# Changing a minibinder against an EthD domain protein

The target is an EthD domain-containing protein from an Acidobacteriota bacterium: MRARQGDRLMSSNSKVTPAIRRRTLIGLAGLAASASALKMAWGAEPGPFVIKRASLLQRKPGISHEEFVKHWVEIHAPMARACPGIGRYALTIVKSASTRKDVAPYEIQVDGIAELWFKSQADFDAYSNSAATKRLRDDGATFIGREIDFITEEQVIIS

The starting binder has 65 residues: EDDFYFNIPTSDELAADLGGESFRRVRRVFERFLAERGASLPEDDGARYPMSREDYSAFLALLDQ

Backbone model:
């Protein structure tokens, strides 16, 4: 039986047998010009992702930053593995904050920045509409007190 | 406020396709937390389990074990 596979969400499973002799092949070798084409320089390096969603998160009143981080890392983030469509997910935990003297500061407390990347609009829609994502949002409400979400476009300058 | 709650999904759906030992561990810890209080997992996914702030901290502390 196969484990799942695929992009996280489109899974299925299959097993390989040892005696297959599918000789297919042949040999060989198709070069695709994949490597070269991949290296085309078009200003910023194109990433495999077309949508990045970033969220600023403040902990629920009454809990500590450490409790927020523990819930986020040990409970919330693992639940995201069931969500379809996610291509990359990073938890950016705030360690400290500072302000500039020459720019007016924001007066906000941010405990974490959730970052999710998607390879297509279809992947983002699948994520947004899934039952697993609804459960993830419901869990978030138990420990997040304030949140604002951004749909962003990354321009990667140095990688 | 002092109304904390927890709605850990009770089904295997979240763990099924991801090698989700971490999620299954959290659920086992939550089951232990409930058993210490004379309760068991709700049957429905997304069921809300209200708890005090002190119980919330106690549950998080069990995750270290």
């Amino acid at each position: 039986m196969r484990a799942r596979q695929g992009d996280r969400l489109m899974s299925s499973n299959s097993k390989v047998t040892p005696a297959i002799r599918r000789r297919t092949l042949i040999g060989l070798a198709g070069l695709a010009a994949s490597a070269s084409a991949l290296k085309m320089a078009w200003g910023a390096e194109p990433g495999p992702f077309v949508i990045k969603r970033a969220s600023l998160l403040q902990r629920k009143p009454g809990i500590s930053h450490e409790e927020f981080v523990k819930h986020w890392v040990e409970i919330h983030a693992p639940m995201a593995r069931a969500c379809p469509g996610i291509g990359r997910y990073a938890l950016t935990i705030v360690k400290s904050a500072s302000t500039r003297k020459d720019v007016a500061p924001y007066e906000i407390q941010v405990d974490g920045i959730a970052e999710l990347w998607f390879k297509s609009q279809a992947d983002f829609d699948a994520y947004s509409n899934s039952a697993a994502t609804k459960r993830l949002r419901d869990d978030g409400a138990t420990f997040i007190g304030r949140e604002i979400d951004f749909i962003t476009e990354e321009q990667v300058i140095i990688s | 406020e002092d109304d904390f709650y927890f709605n850990i999904p009770t089904s295997d759906e979240l763990a099924a396709d991801l090698g989700g030992e971490s999620f299954r561990r959290v659920r086992r810890v939550f089951e232990r937390f409930l058993a210490e209080r004379g309760a068991s997992l709700p049957e429905d996914d997304g069921a809300r389990y209200p708890m005090s702030r002190e119980d919330y901290s106690a549950f998080l502390a069990l995750l270290d074990q």

The site is largely helical. On the target, Ile63, His71, Ile75, Pro78 and Met79 offer surface for hydrophobic contact, among charged residues such as Glu67, Lys70, Glu74, Arg81 and Arg135. All structures and outcomes here are computed, and none was measured. Each round changes binder residues in the running best, initially the starting design, and is judged against it.

## Round 1: valine 26 to isoleucine, leucine 60 to glutamate

What comes of these changes in helices 2 and 3? The variant is expected to be a much weaker binder, with no reliable placement. Val26 grazes target Glu74 and Ile75, while Leu60 rests against target Glu67 and His71. Glutamate there may repel Glu67, though the two changes cannot be separated. The starting design stays.

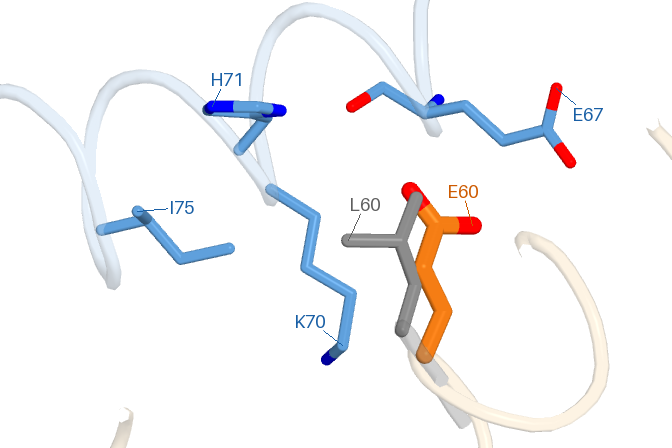
Leucine 60 to glutamate on the earlier pose near target Glu67, Lys70, His71 and Ile75, with the old side chain gray, the new orange and the target's residues blue. Here and below, any dashes link polar atoms that lie close in one sampled model; the text goes by what most predictions agree on, which may be fewer bonds.

## Round 2: aspartate 12 to glutamate, serine 57 to lysine

How do longer side chains in helices 1 and 3 fare? A much stronger binder is expected. Ser57 hydrogen-bonds to target Glu67. Lys57 forms a salt bridge with it, taking over from binder Arg53, and also reaches target Ile63 and the Gly62 backbone. Lysine's length and charge plausibly help, since position 12 makes no lasting contact either way. Both changes carry forward.

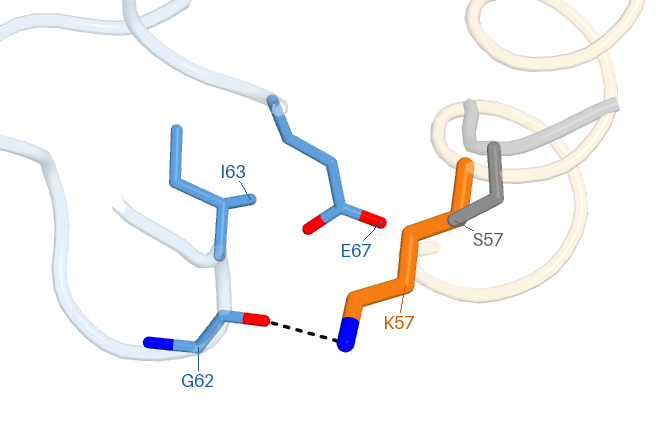
Serine 57 to lysine beside target Gly62, Ile63 and Glu67.

## Round 3: phenylalanine 23 to aspartate, lysine 57 to serine

What if helix 2 gains an acid and serine returns? Expect a far weaker binder, one that cannot be placed with confidence. Phe23 lies against target Pro78, a nonpolar neighbour probably ill suited to aspartate, and serine gives up the lysine's salt bridge. Both changes are dropped.

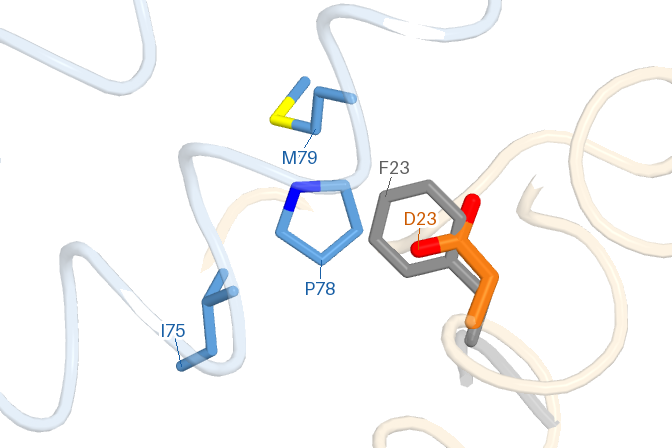
Phenylalanine 23 to aspartate on the earlier pose, near target Ile75, Pro78 and Met79.

## Round 4: aspartate 2 to glutamate, tyrosine 56 to leucine, leucine 60 to histidine

Where does this trio lead? The design is expected to bind much more weakly, and its position is uncertain. Asp2 only brushes target Lys60, but Tyr56 contacts target Ile63 and His71 and hydrogen-bonds to the latter. Leucine cannot make that bond, and histidine may replace Leu60's hydrophobic contact poorly. The running best stands.

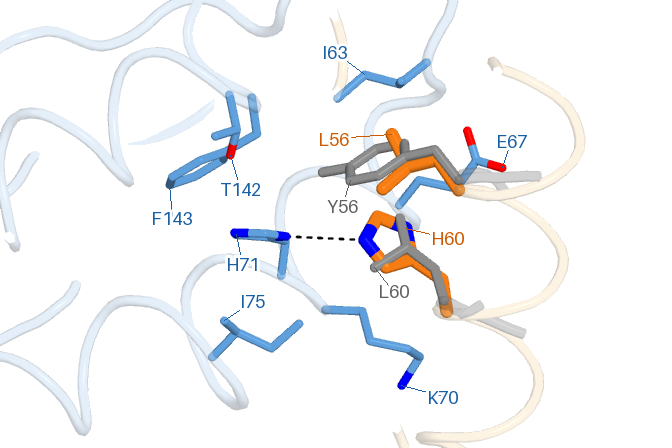
Leucine 60 to histidine and tyrosine 56 to leucine, with target residues including Ile63, Glu67 and His71.

## Round 5: asparagine 7 to leucine, proline 9 to glutamate

What happens when strand 1 and the following loop change together? Predicted binding falls sharply, and no dependable pose emerges. Asn7 meets target Asp139, and Pro9 skims target Arg135. Leucine offers the acid no polar partner, and losing proline may loosen the loop. Neither change is kept.

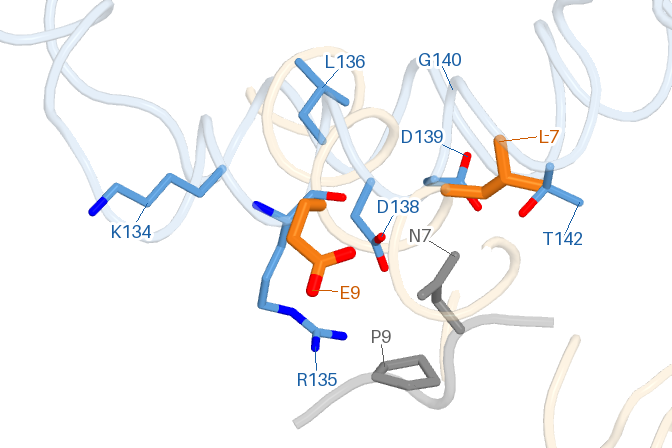
Asparagine 7 to leucine and proline 9 to glutamate on the earlier pose, near target Arg135, Asp138 and Asp139.

## Round 6: isoleucine 8 to phenylalanine, phenylalanine 23 to leucine

How does trading one hydrophobic shape for another turn out? This pair is expected to make a far weaker binder, without a trustworthy pose. Ile8 has no lasting target contact, and Phe23 touches target Pro78. Those contacts do not reveal which change matters. The running best is unchanged.

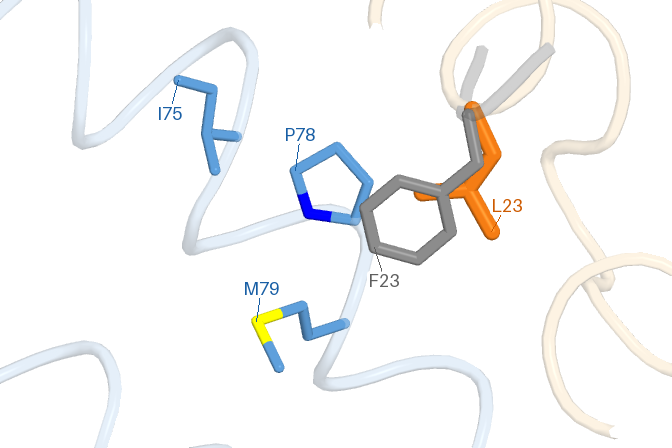
Phenylalanine 23 to leucine on the earlier pose, by target Ile75, Pro78 and Met79.

## Round 7: glycine 19 to glutamate, phenylalanine 23 to tyrosine

What do an added acid and hydroxyl do? The result is expected to be a stronger binder. Gly19 hardly reaches target Arg81, whereas Glu19 forms a salt bridge with it. Tyr23 extends the contact at target Pro78 to Ile75 and Met79, and binder Glu13 now touches Met79 too. Charge pairing and broader coverage may both help. This becomes the running best.

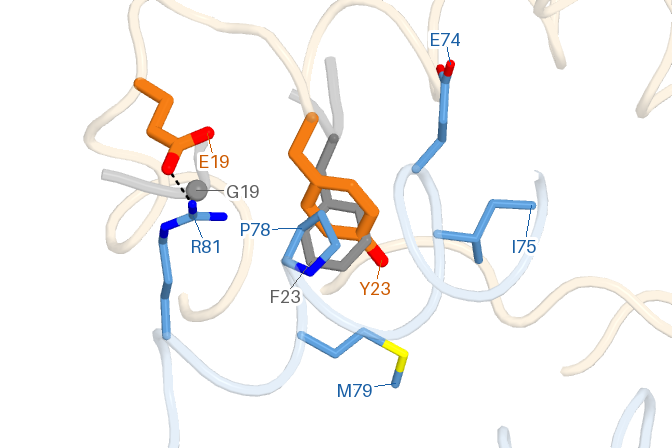
Phenylalanine 23 to tyrosine and glycine 19 to glutamate, with target Ile75, Pro78, Met79 and Arg81.

## Round 8: glutamate 13 to arginine, leucine 63 to isoleucine

What follows a charge reversal in helix 1 and an isomer swap in helix 3? The expected binder is much weaker. Glu13 touches target Met79 and forms a salt bridge with target Arg135; Arg13 holds neither, and the pose shifts. Ile63 keeps leucine's contacts with target Lys70, Glu74 and Ile75, so the reversal is the likelier cause. Both are discarded.

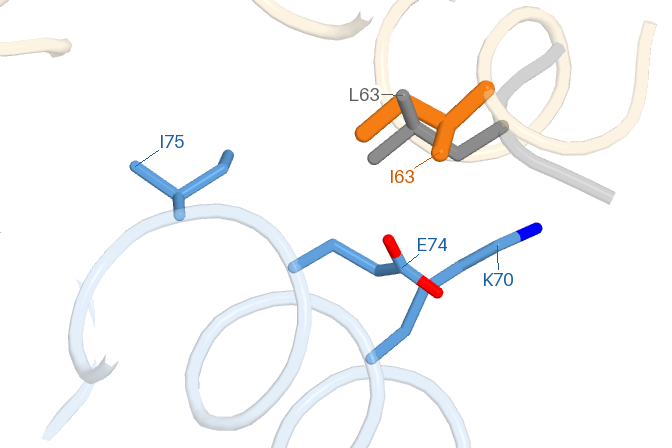
Leucine 63 to isoleucine against target Lys70, Glu74 and Ile75.

## Round 9: aspartate 2 to isoleucine, glutamate 13 to aspartate

How do a nonpolar residue near the chain's start and a shorter acid perform? They are expected to give a far weaker binder. Position 2 makes no lasting contact before or after. Asp13 keeps the salt bridge to target Arg135 but loses Met79, and as the pose shifts, binder Ile8 loses its backbone hydrogen bond to Arg135. Reach seems to matter alongside charge. The running best remains.

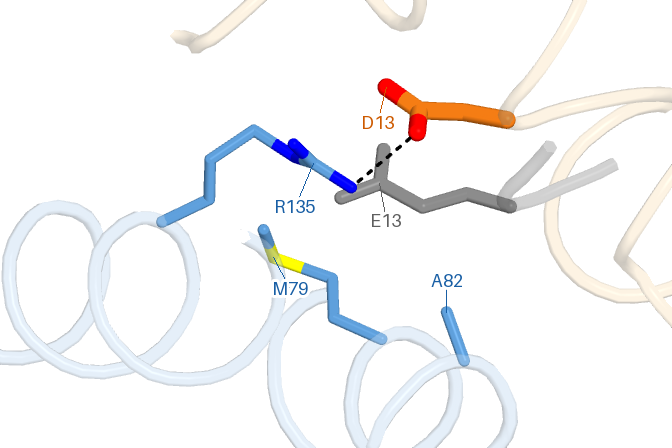
Glutamate 13 to aspartate near target Met79, Ala82 and Arg135.

## Round 10: phenylalanine 4 to aspartate, tyrosine 56 to phenylalanine

What if two aromatic positions change? Much weaker binding is expected, with no convincing placement. Phe4 in strand 1 leans on target Lys60 and Ile63, a surface aspartate would probably cover poorly. Phe56 keeps a ring but lacks the hydroxyl for bonding to target His71. Neither is adopted.

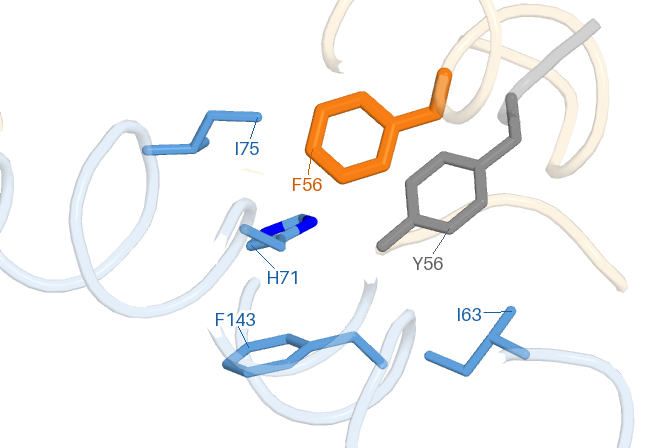
Tyrosine 56 to phenylalanine on the earlier pose, near target Ile63, His71, Ile75 and Phe143.

## Round 11: leucine 18 to glutamate, tyrosine 23 to leucine, glutamate 43 to aspartate

How do two loop changes combine with one in helix 2? The variant is expected to be a far weaker binder, and its pose is unresolved. Leu18 grazes target Arg81, Tyr23 covers target Ile75, Pro78 and Met79, and Glu43 has no lasting contact. The contacts do not settle the cause. The running best holds.

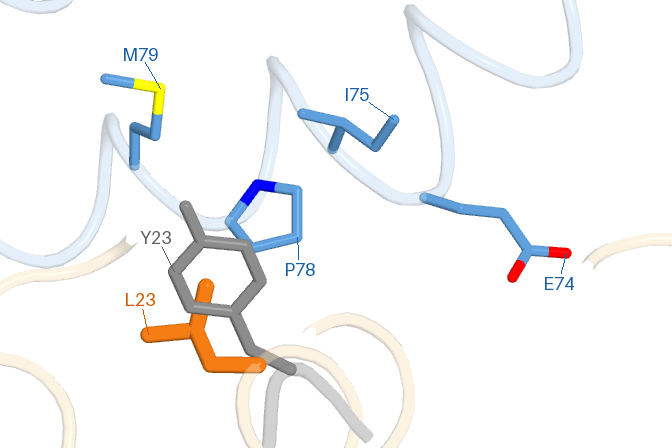
Tyrosine 23 to leucine on the earlier pose, beside target Glu74, Ile75, Pro78 and Met79.

## Round 12: aspartate 3 to glutamine, phenylalanine 6 to tyrosine, glutamate 13 to lysine

What do these changes early in the chain bring? A much weaker binder is the expectation. Gln3 retains the backbone hydrogen bond to target Lys60, but Tyr6 loses phenylalanine's contact with target Ile75. Lys13 puts a positive charge beside target Arg135, probably repelling what glutamate attracted. All are set aside.

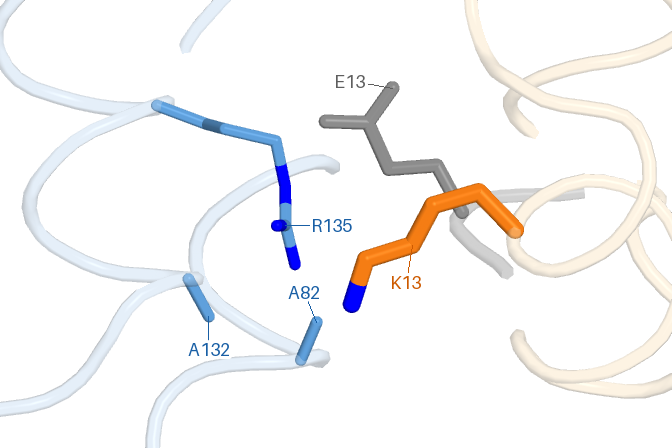
Glutamate 13 to lysine, with the old binder laid onto the new pose, near target Ala82, Ala132 and Arg135.

## Round 13: leucine 18 to glutamate, tyrosine 23 to leucine, glutamate 36 to alanine

What if two of round 11's changes take a different partner? This version is expected to be a stronger binder. Leu23 keeps tyrosine's contacts with target Ile75, Pro78 and Met79, so a ring appears unnecessary. Glu18 makes no lasting contact, but binder Asp17 gains a salt bridge to target Arg81. Neither position 36 nor 43 steadily touches the target, so contacts leave the contrast with round 11 unexplained. All three changes carry forward.

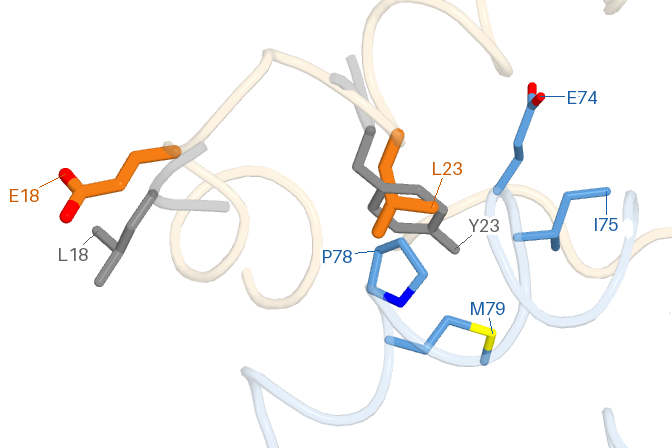
Tyrosine 23 to leucine and leucine 18 to glutamate, with target Glu74, Ile75, Pro78 and Met79.

## Round 14: asparagine 7 to arginine, glutamate 13 to glutamine

What comes of removing one amide and adding another? Expected binding is far weaker, with no reliable pose. Asn7 hydrogen-bonds to target Asp139, where arginine may be too long despite its complementary charge. Neutral glutamine cannot keep the salt bridge to target Arg135. Both changes are dropped.

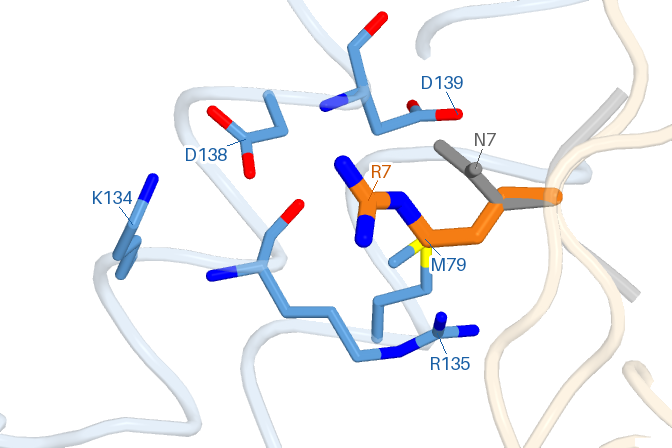
Asparagine 7 to arginine on the earlier pose, near target Arg135, Asp138 and Asp139.

## Round 15: alanine 16 to valine, arginine 53 to serine

What if one side chain grows while another shrinks? The design is expected to be a much weaker binder, its placement uncertain. Ala16 in helix 1 sits against target Arg81 and Ala82, where branched valine may crowd. Serine may fall short of Arg53's contact with target Gly62. The running best stays.

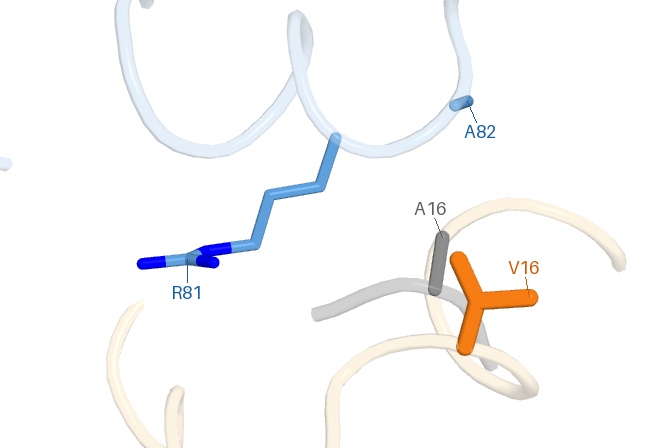
Alanine 16 to valine on the earlier pose, against target Arg81 and Ala82.

## Round 16: asparagine 7 to tyrosine, valine 26 to arginine

How do two bulkier side chains fare? A far weaker binder is expected, with no credible pose. Val26 nestles against target Glu74 and Ile75, and Asn7 bonds to target Asp139. Every replacement tried at these positions is larger, suggesting limited room, though none was tested alone. Neither change is kept.

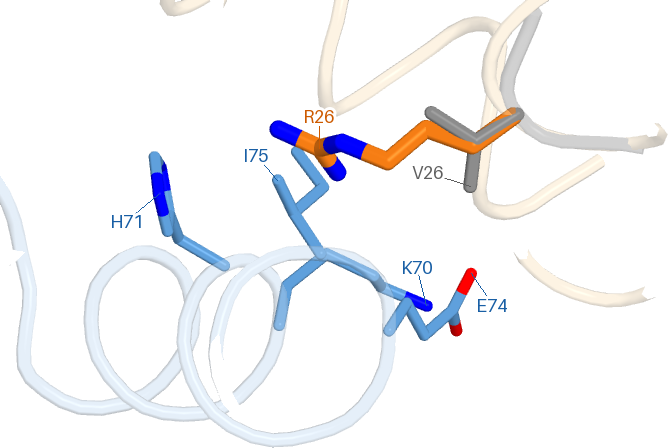
Valine 26 to arginine on the earlier pose, near target Lys70, His71, Glu74 and Ile75.

## What the target wants

The overall best comes from round 13. It carries Glu12, Glu18, Glu19, Leu23, Ala36 and Lys57, has a confidently predicted interface, and is expected to be a much stronger binder than the start: EDDFYFNIPTSEELAADEEGESLRRVRRVFERFLAARGASLPEDDGARYPMSREDYKAFLALLDQ

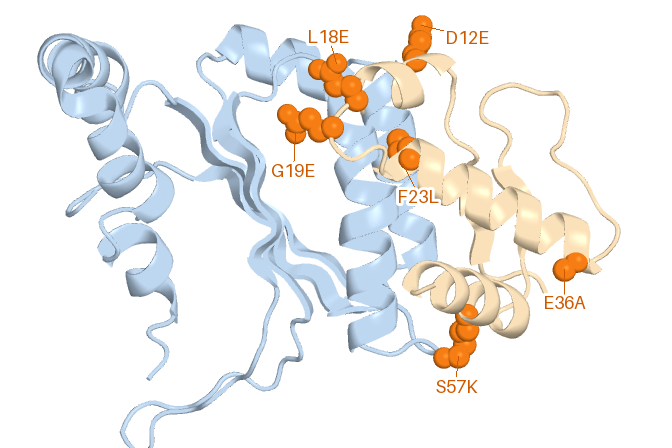
The final complex, with the target pale blue, the binder pale orange and side chains that differ from the start as orange spheres.

The predictions favor hydrophobic cover for target Ile63, His71, Ile75, Pro78 and Met79, supplied by binder Phe4, Phe6, Leu23, Val26, Tyr56, Leu60 and Leu63, with Tyr56 also hydrogen-bonding to His71. Around this they favor complementary charges: binder Lys57 for target Glu67, Glu13 for target Arg135, and a nearby acid such as Asp17 for target Arg81. Binder Asn7 supplies a compact polar partner for target Asp139.

Because changes always came in groups, the cautions are inferences. The predictions disfavor shortening, neutralizing or reversing the acid at binder position 13, adding bulk at 7, 16 or 26, removing the hydroxyl at 56, and putting acids at 4, 23 or 60.